# Redesigning a minibinder against a Eubacteriales acyl dehydratase

Target acyl dehydratase: MDYGNSIKKWEEFNVGDSTKYAKTITSADIVIWCGLTGDMNPIHLDREYSRKTQFKDIIVPGIYVLGFISATLGKILGSIYASQTVRFTKPVYVNDTISAESTIIDKLENKRMLKLHTRCANQNEETVLDGEALLYIPRP

Starting minibinder, 79 residues: STLAETMNRYGMFAIENGNSVIYYFPYEEDGVPAVLVFFSSDDGLMSEEEIARFVERFVELREEEGMSADEAVERIYSE

A model of the two together, with the target as the first chain:
């Protein structure tokens, strides 16, 4: 079945609809992300530096974890990711398994925008990322 | 451009991603690090001027009216 292969019409989106994505984070993921973005903050790359911080180890960039929300939203074909608010509520470490979920909580009819609650949780079901996304749904 | 002035004022930054630009406005909410993100493209939902106005309005609503980030964003899109 090809759920994500068809573009849904505005009328087909319902409050409560959700999409999910999960991944176990590797050290390679962090190096690749930092290389792609130019974010060379030693808290993400230098274990000796990081062990001296309050985090006690390398932490995963928050913006990288937000990319998992983008993966859930990308399943809504044809939508345009307009804006995102996000809070980084707990540090994320290498080997954490992160589960991302985006749930429609409102439809802004006059703007044709979906408002989604966006959350990432770790393997202990603790929230590590929480926020809201707005997606524009173009007219056919 | 007014976006350049706004970005400098608030310590915003941008990352180019293909034919789009992602703008990051860092802030703090209840002691928690946070970010407001805009996704812009050549087909763009918002112009640079609109992004600048959005950020200034967001700051106003949060600072002067005490709104949460989510409430402020909702208010701005409703305006």
């Amino acid at each position: 079945m090809d759920y994500g292969n068809s573009i849904k019409k505005w009328e087909e989106f319902n409050v409560g609809d959700s999409t999910k994505y999960a991944k176990t984070i590797t050290s390679a993921d962090i190096v690749i992300w930092c290389g792609l973005t130019g974010d060379m903050n030693p808290i993400h790359l230098d274990r000796e530096y990081s062990r001296k911080t309050q985090f006690k180890d390398i932490i995963v960039p928050g913006i990288y974890v937000l990319g998992f929300i983008s993966a859930t939203l990308g399943k809504i074909l044809g939508s345009i990711y307009a804006s995102q608010t996000v809070r980084f509520t707990k540090p994320v470490y290498v080997n954490d398994t992160i589960s991302a979920e985006s749930t429609i909580i409102d439809k802004l009819e006059n703007k044709r925008m979906l408002k989604l609650h966006t959350r990432c949780a770790n393997q202990n079901e603790e929230t590590v990322l929480d926020g809201e996304a707005l997606l524009y749904i173009p007219r056919p | 451009s007014t976006l350049a002035e706004t970005m400098n004022r608030y310590g915003m930054f941008a990352i180019e991603n293909g034919n789009s630009v992602i703008y990051y406005f860092p802030y703090e909410e209840d002691g928690v690090p946070a970010v407001l993100v805009f996704f812009s493209s050549d087909d763009g939902l918002m112009s640079e001027e609109e992004i600048a106005r959005f950020v200034e309005r967001f700051v106003e609503l949060r600072e002067e009216e005490g709104m949460s980030a989510d409430e402020a964003v909702e208010r701005i899109y409703s305006e």

The site centred on the target strand running from Ile80 to Phe88. The binder's third strand paired with it through backbone hydrogen bonds from Pro33, Val35, Val37 and Phe39. The binder's third helix lay across the target's sheet, reaching Met113, Lys115 and Leu134.

Nothing was measured in a lab: structures and outcomes alike were computed predictions. Each step was compared with the baseline, the best design up to that point.

## Step 1: Phe39→Leu

Phe39, on the binder's pairing strand, rested against target Tyr81 and Ser83 and shared a backbone hydrogen bond with Ala82. With leucine there, the design greatly underperformed in silico. Leucine kept only the Tyr81 contact, suggesting that the ring had helped hold this end of the strand in place.

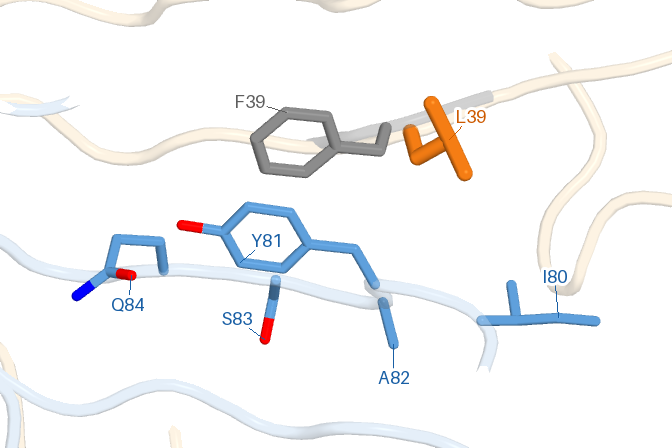
Phe39→Leu, with the old side chain gray, the new one orange, and target residues Ile80 to Gln84 blue. Throughout, dashed lines are the polar contacts of just the one model drawn; some don't hold up in repeat predictions, and the text doesn't count them.

## Step 2: Tyr24→Gln, Leu45→Arg and Tyr77→Glu

Tyr24, on the binder's second strand, touched target Ile63, and loop residue Leu45 met target Ile80, Ala82 and Tyr136. Tyr77, on the third helix, hydrogen-bonded to target Ser83 and lay against Met113 and Leu134.

The variant underperformed the baseline in silico by a wide margin and could not be placed reliably on the target. Polar groups probably suited these largely hydrophobic surfaces poorly, though no single change could be blamed.

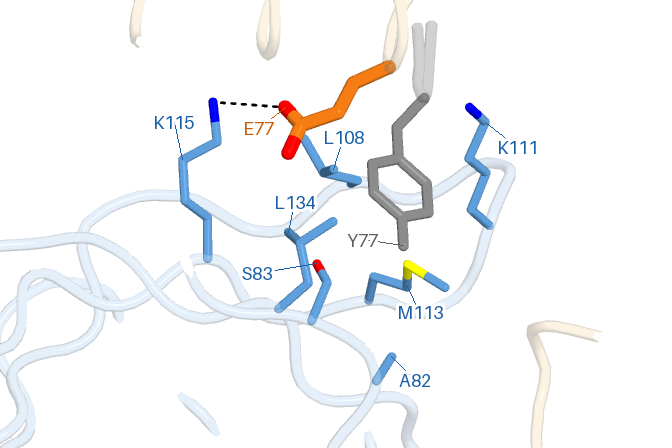
Tyr77→Glu beside target Ser83, Met113 and Leu134.

## Step 3: Ala34→Val

Ala34, on the pairing strand, sat against target Arg87. In silico, the valine variant underperformed badly, and its position on the target became uncertain. Valine generally suits strands, so the trouble may have been a lack of room for its branched side chain.

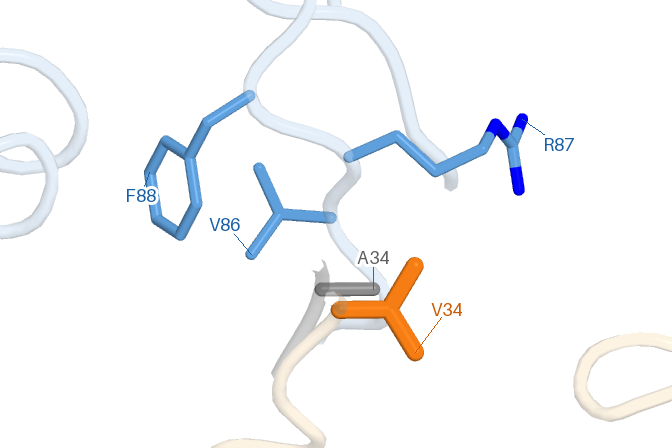
Ala34→Val beside target Val86, Arg87 and Phe88.

## Step 4: Phe39→His and Glu74→Arg

Binder Phe39 lay against target Tyr81 and Ser83. Glu74, on the third helix, formed a salt bridge with target Lys115 but also sat near the negatively charged Asp106.

This pair heavily underperformed in silico, leaving the starting design as the baseline. No dependable arrangement of the complex emerged. Given step 1, losing phenylalanine was a plausible cause, although arginine might also have repelled target Lys115.

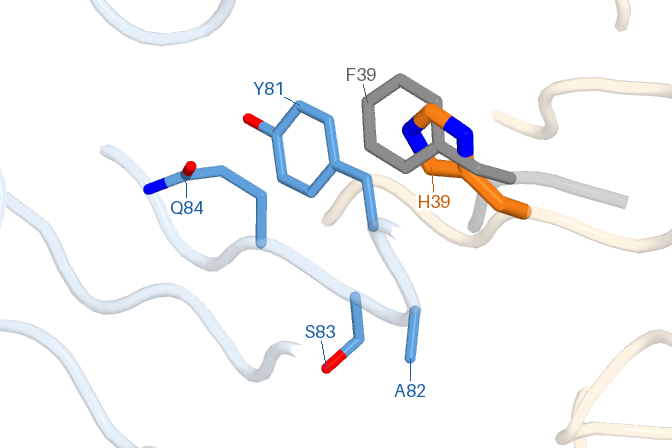
Phe39→His beside target Tyr81 to Gln84.

## Step 5: Glu74→Thr

Binder Glu74, with its mixed surroundings of target Lys115 and Asp106, was now changed alone. The design outperformed the baseline in silico and replaced it. Threonine hydrogen-bonded to Lys115, so a short neutral side chain may have kept a polar contact while relieving repulsion from Asp106. A salt bridge has to be weighed against the other charges nearby.

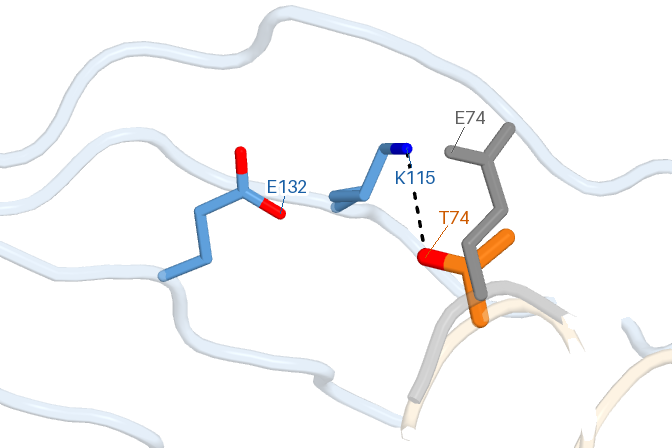
Glu74→Thr beside target Lys115 and Glu132.

## Step 6: Arg9→Lys, Ala34→Ser and Val35→Ala

Arg9, on the binder's first helix, had no lasting contact with the target. Ala34 touched target Arg87, while Val35 leaned on target Val86 and Phe88. Together the changes outperformed the baseline in silico by a large margin, and all were carried forward.

Lys9 stayed out of the interface, and Ser34 still met target Arg87. Ala35 gave up valine's packing but kept the backbone bond to target Val86, and binder Phe38 gained contact with target Ser83. Less bulk at position 35 may have let the strands settle together, but that change was not tested alone.

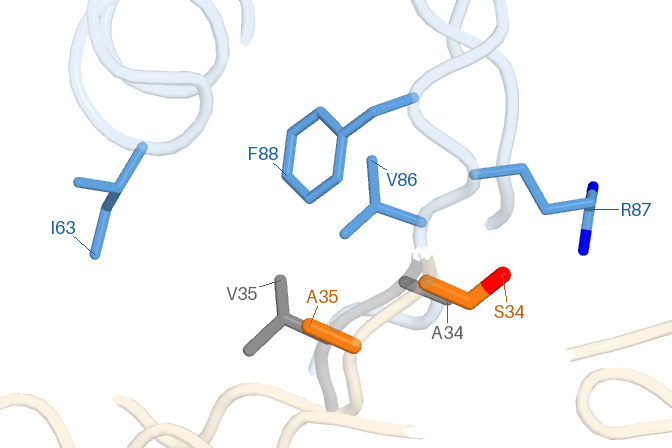
Val35→Ala and Ala34→Ser near target Ile63, Val86, Arg87 and Phe88.

## Step 7: Val37→Leu and Leu45→Pro

Binder Val37 now offered only a backbone bond to target Gln84, while Leu45 touched target Ile80, Ala82 and Tyr136. The resulting design outperformed in silico and became the baseline.

Leu37 reached Leu66 on a target helix, and Pro45 exchanged target Ile80 for Met113. Binder Phe39 also spread onto target Ser83 and Gln84. Longer reach, a stiffer loop or both could have explained the gain.

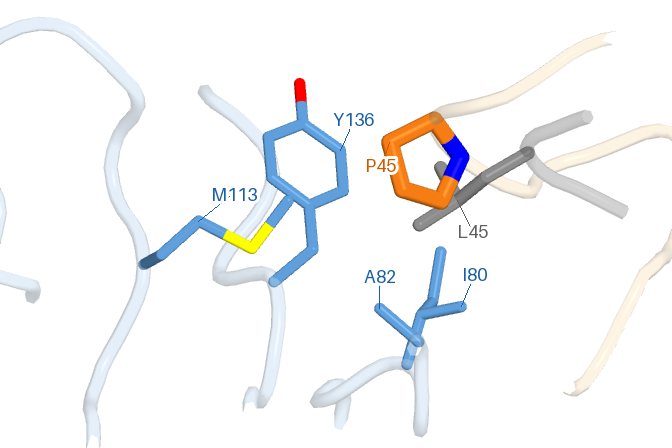
Leu45→Pro among target Ile80, Ala82, Met113 and Tyr136.

## Step 8: Glu29→Gln and Phe39→Met

Glu29, on the binder's second strand, made a salt bridge with target Arg87, and Phe39 covered target Tyr81 through Gln84. The variant underperformed in silico. The salt bridge vanished, methionine covered less of the strand, and binder Pro45 lost target Met113 and Tyr136. Either the missing charge or the missing ring could have been responsible.

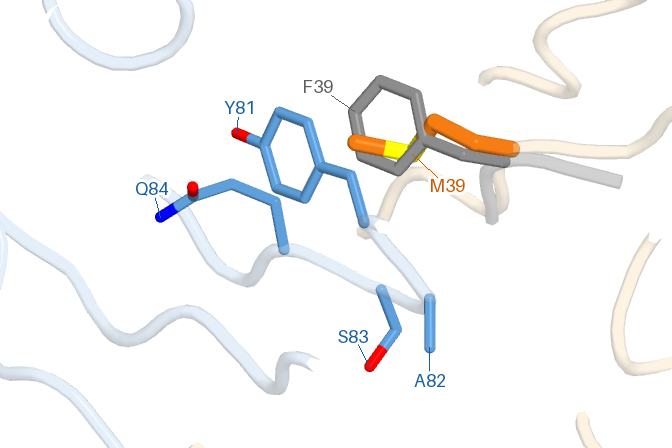
Phe39→Met beside target Tyr81 to Gln84.

## Step 9: Phe39→Ala

This change cut the binder side chain spanning target Tyr81 to Gln84 down to a methyl group. In silico it underperformed the baseline. Alanine only grazed target Tyr81 and Ala82, and binder Pro45 again lost target Met113 and Tyr136. The ring therefore seemed to support the neighbouring loop as well.

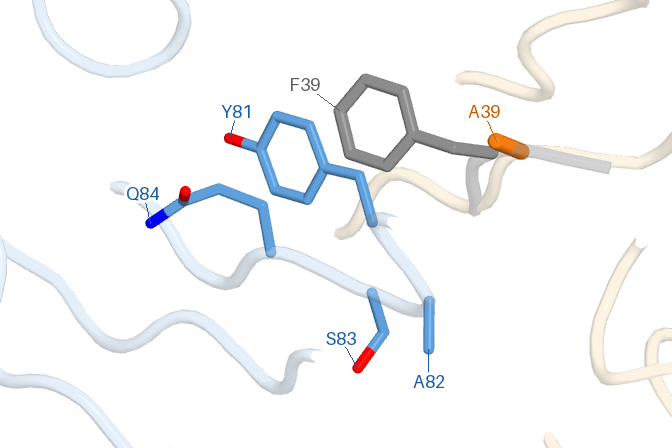
Phe39→Ala beside target Tyr81 to Gln84.

## Step 10: Thr74→Gly and Glu79→Asp

Binder Thr74 hydrogen-bonded to target Lys115, and the terminal Glu79 brushed target Lys111. The variant roughly matched the baseline in silico and was not adopted. Gly74 and Asp79 made only glancing contact with those lysines. The hydrogen bond thus looked dispensable, suggesting that step 5 had owed more to removing glutamate.

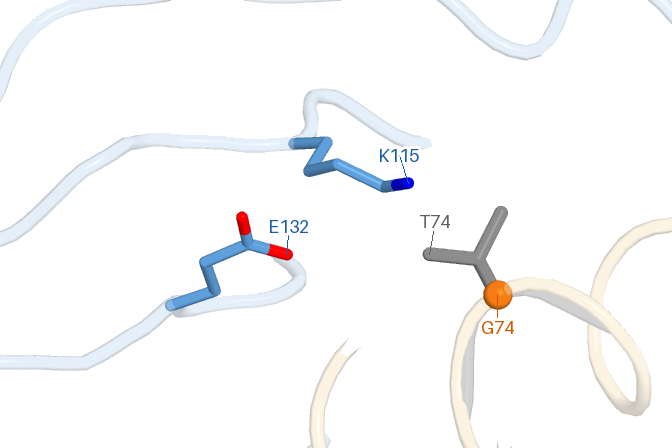
Thr74→Gly beside target Lys115 and Glu132.

## Step 11: Leu37→Val, Pro45→Leu and Thr74→Ala

Binder Leu37 touched target Leu66, Pro45 met target Ala82, Met113 and Tyr136, and Thr74 bonded to target Lys115. Changing all three gave a design that underperformed in silico.

Val37 fell short of Leu66, Leu45 traded Met113 for target Ile80, and Ala74 lost the hydrogen bond. Since glycine had been tolerated at position 74, undoing step 7 was the likelier cause.

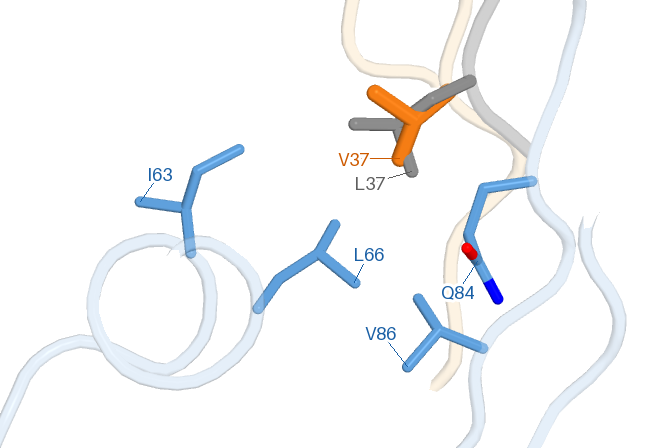
Leu37→Val near target Ile63, Leu66, Gln84 and Val86.

## Step 12: Tyr27→Phe, Phe39→Met and Pro45→Lys

Tyr27, on the binder's second strand, skimmed target Thr85. Phe39 and Pro45 together covered the target patch around Ala82. This combination underperformed the baseline in silico.

Neither Phe27 nor Lys45 contacted the target consistently, and Met39 kept only its backbone bond. Lost packing around Ala82 probably mattered, though the changes could not be separated.

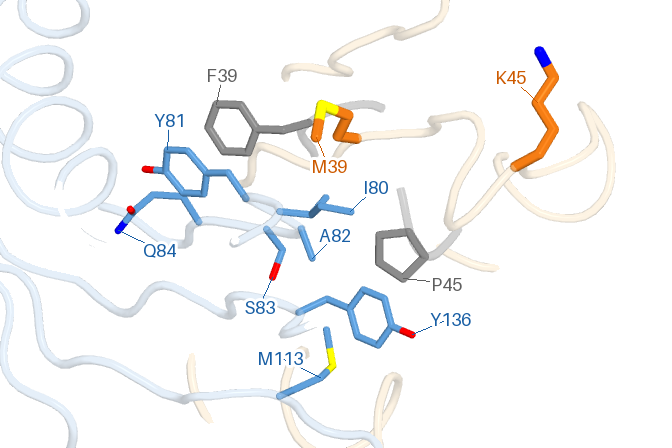
Phe39→Met and Pro45→Lys near target Tyr81, Ala82, Met113 and Tyr136.

## Step 13: Ala35→Gly, Leu37→Asn and Phe38→Leu

Along the binder's pairing strand, Ala35 bonded to the backbone of target Val86, Leu37 reached target Leu66, and Phe38 touched target Ser83. In silico, the new strand underperformed severely.

The backbone bonds survived and Leu38 still met Ser83, but polar Asn37 lost Leu66. That loss, perhaps compounded by glycine's flexibility within a strand, may have accounted for the drop.

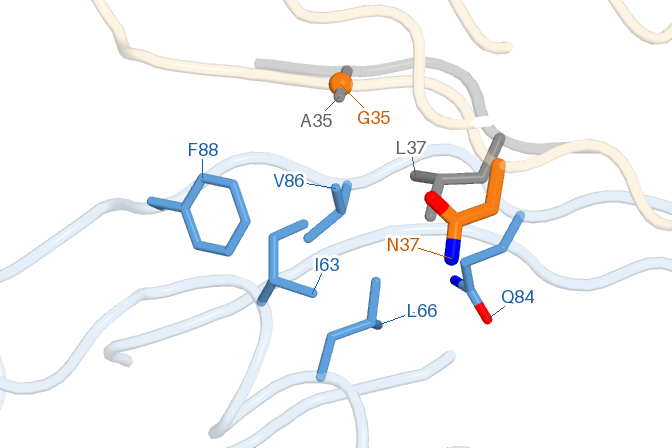
Leu37→Asn and Ala35→Gly near target Leu66, Gln84, Val86 and Phe88.

## Step 14: Leu37→Phe and Phe39→Gln

Binder Leu37 rested on target Leu66, and Phe39 lay along target Tyr81 to Gln84. The pair of changes greatly underperformed in silico.

Phe37 added contacts with target Ile63 and Val86, and Gln39 hydrogen-bonded to the backbone of target Tyr81. However, the packing at binder positions 39 and 45 disappeared. The new contacts apparently did not compensate, and Phe37 may itself have been too bulky.

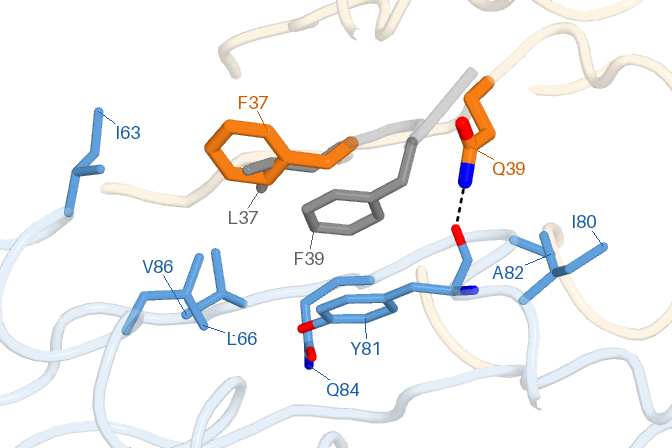
Leu37→Phe and Phe39→Gln near target Ile63, Leu66, Tyr81 and Val86.

## Step 15: Ala35→Ile

Binder Ala35 contributed a backbone hydrogen bond to target Val86. With isoleucine, the design underperformed in silico by a wide margin. The residue no longer held any stable contact, and binder Phe39 lost target Gln84. A bulky, branched side chain probably pushed the strands apart, consistent with the gain that accompanied valine's removal in step 6.

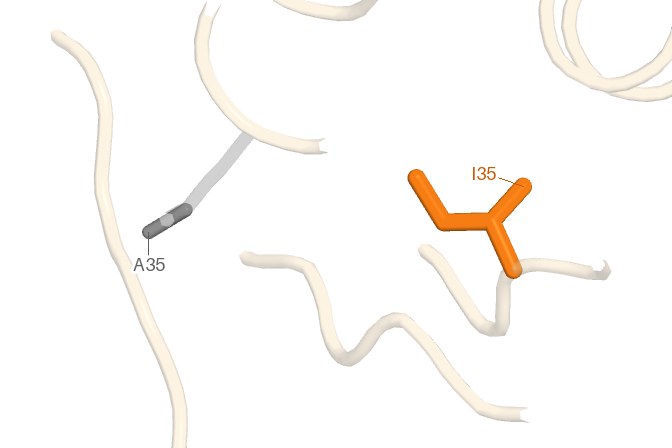
Ala35→Ile, with the old binder overlaid on the new pose and no target residue near enough to draw.

## Step 16: Leu37→Ser and Tyr77→His

Binder Leu37 touched target Leu66, while Tyr77 hydrogen-bonded to target Ser83 and covered Leu108, Met113 and Leu134. The variant sharply underperformed in silico, and no trustworthy placement was found. Smaller, more polar side chains probably weakened both hydrophobic patches, although their separate effects remained unknown.

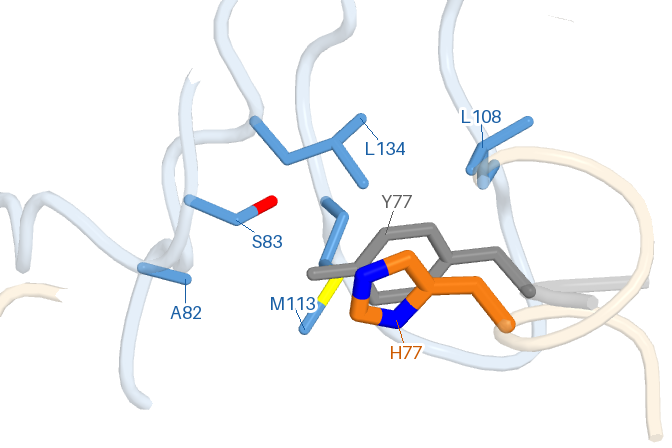
Tyr77→His among target Ser83, Leu108, Met113 and Leu134.

## The final design and what the target wants

The best design was the baseline set in step 7, which far outperformed the start in silico. It carried Arg9→Lys, Ala34→Ser, Val35→Ala, Val37→Leu, Leu45→Pro and Glu74→Thr.

Final sequence: STLAETMNKYGMFAIENGNSVIYYFPYEEDGVPSALLFFSSDDGPMSEEEIARFVERFVELREEEGMSADEAVTRIYSE

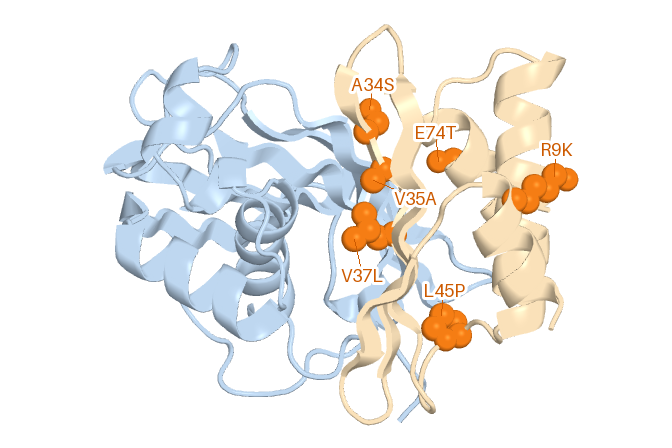
The final complex, with the target pale blue, the binder pale orange, and side chains that differ from the start as orange spheres.

The predictions favored a binder strand paired with the target backbone from Ala82 to Phe88. Along it, they preferred small residues at positions 34 and 35, leucine at 37 reaching target Leu66, and phenylalanine at 39. Single changes supported the preferences at 34, 35 and 39, whereas Leu37 was favored jointly with Pro45 in the following loop.

On the binder's third helix, the predictions favored a small neutral residue at 74. The best design also retained Tyr77 over target Leu108, Met113 and Leu134, and Glu29 and Asp70 paired with target Arg87, though none of these was tested alone.

The predictions argued against branched bulk at binder positions 34 and 35, glutamate at 74, and every replacement tried for Phe39. Less directly, through combined changes, they also disfavored polar or charged substitutes at 37, 45 and 77, where the target presented hydrophobic surface.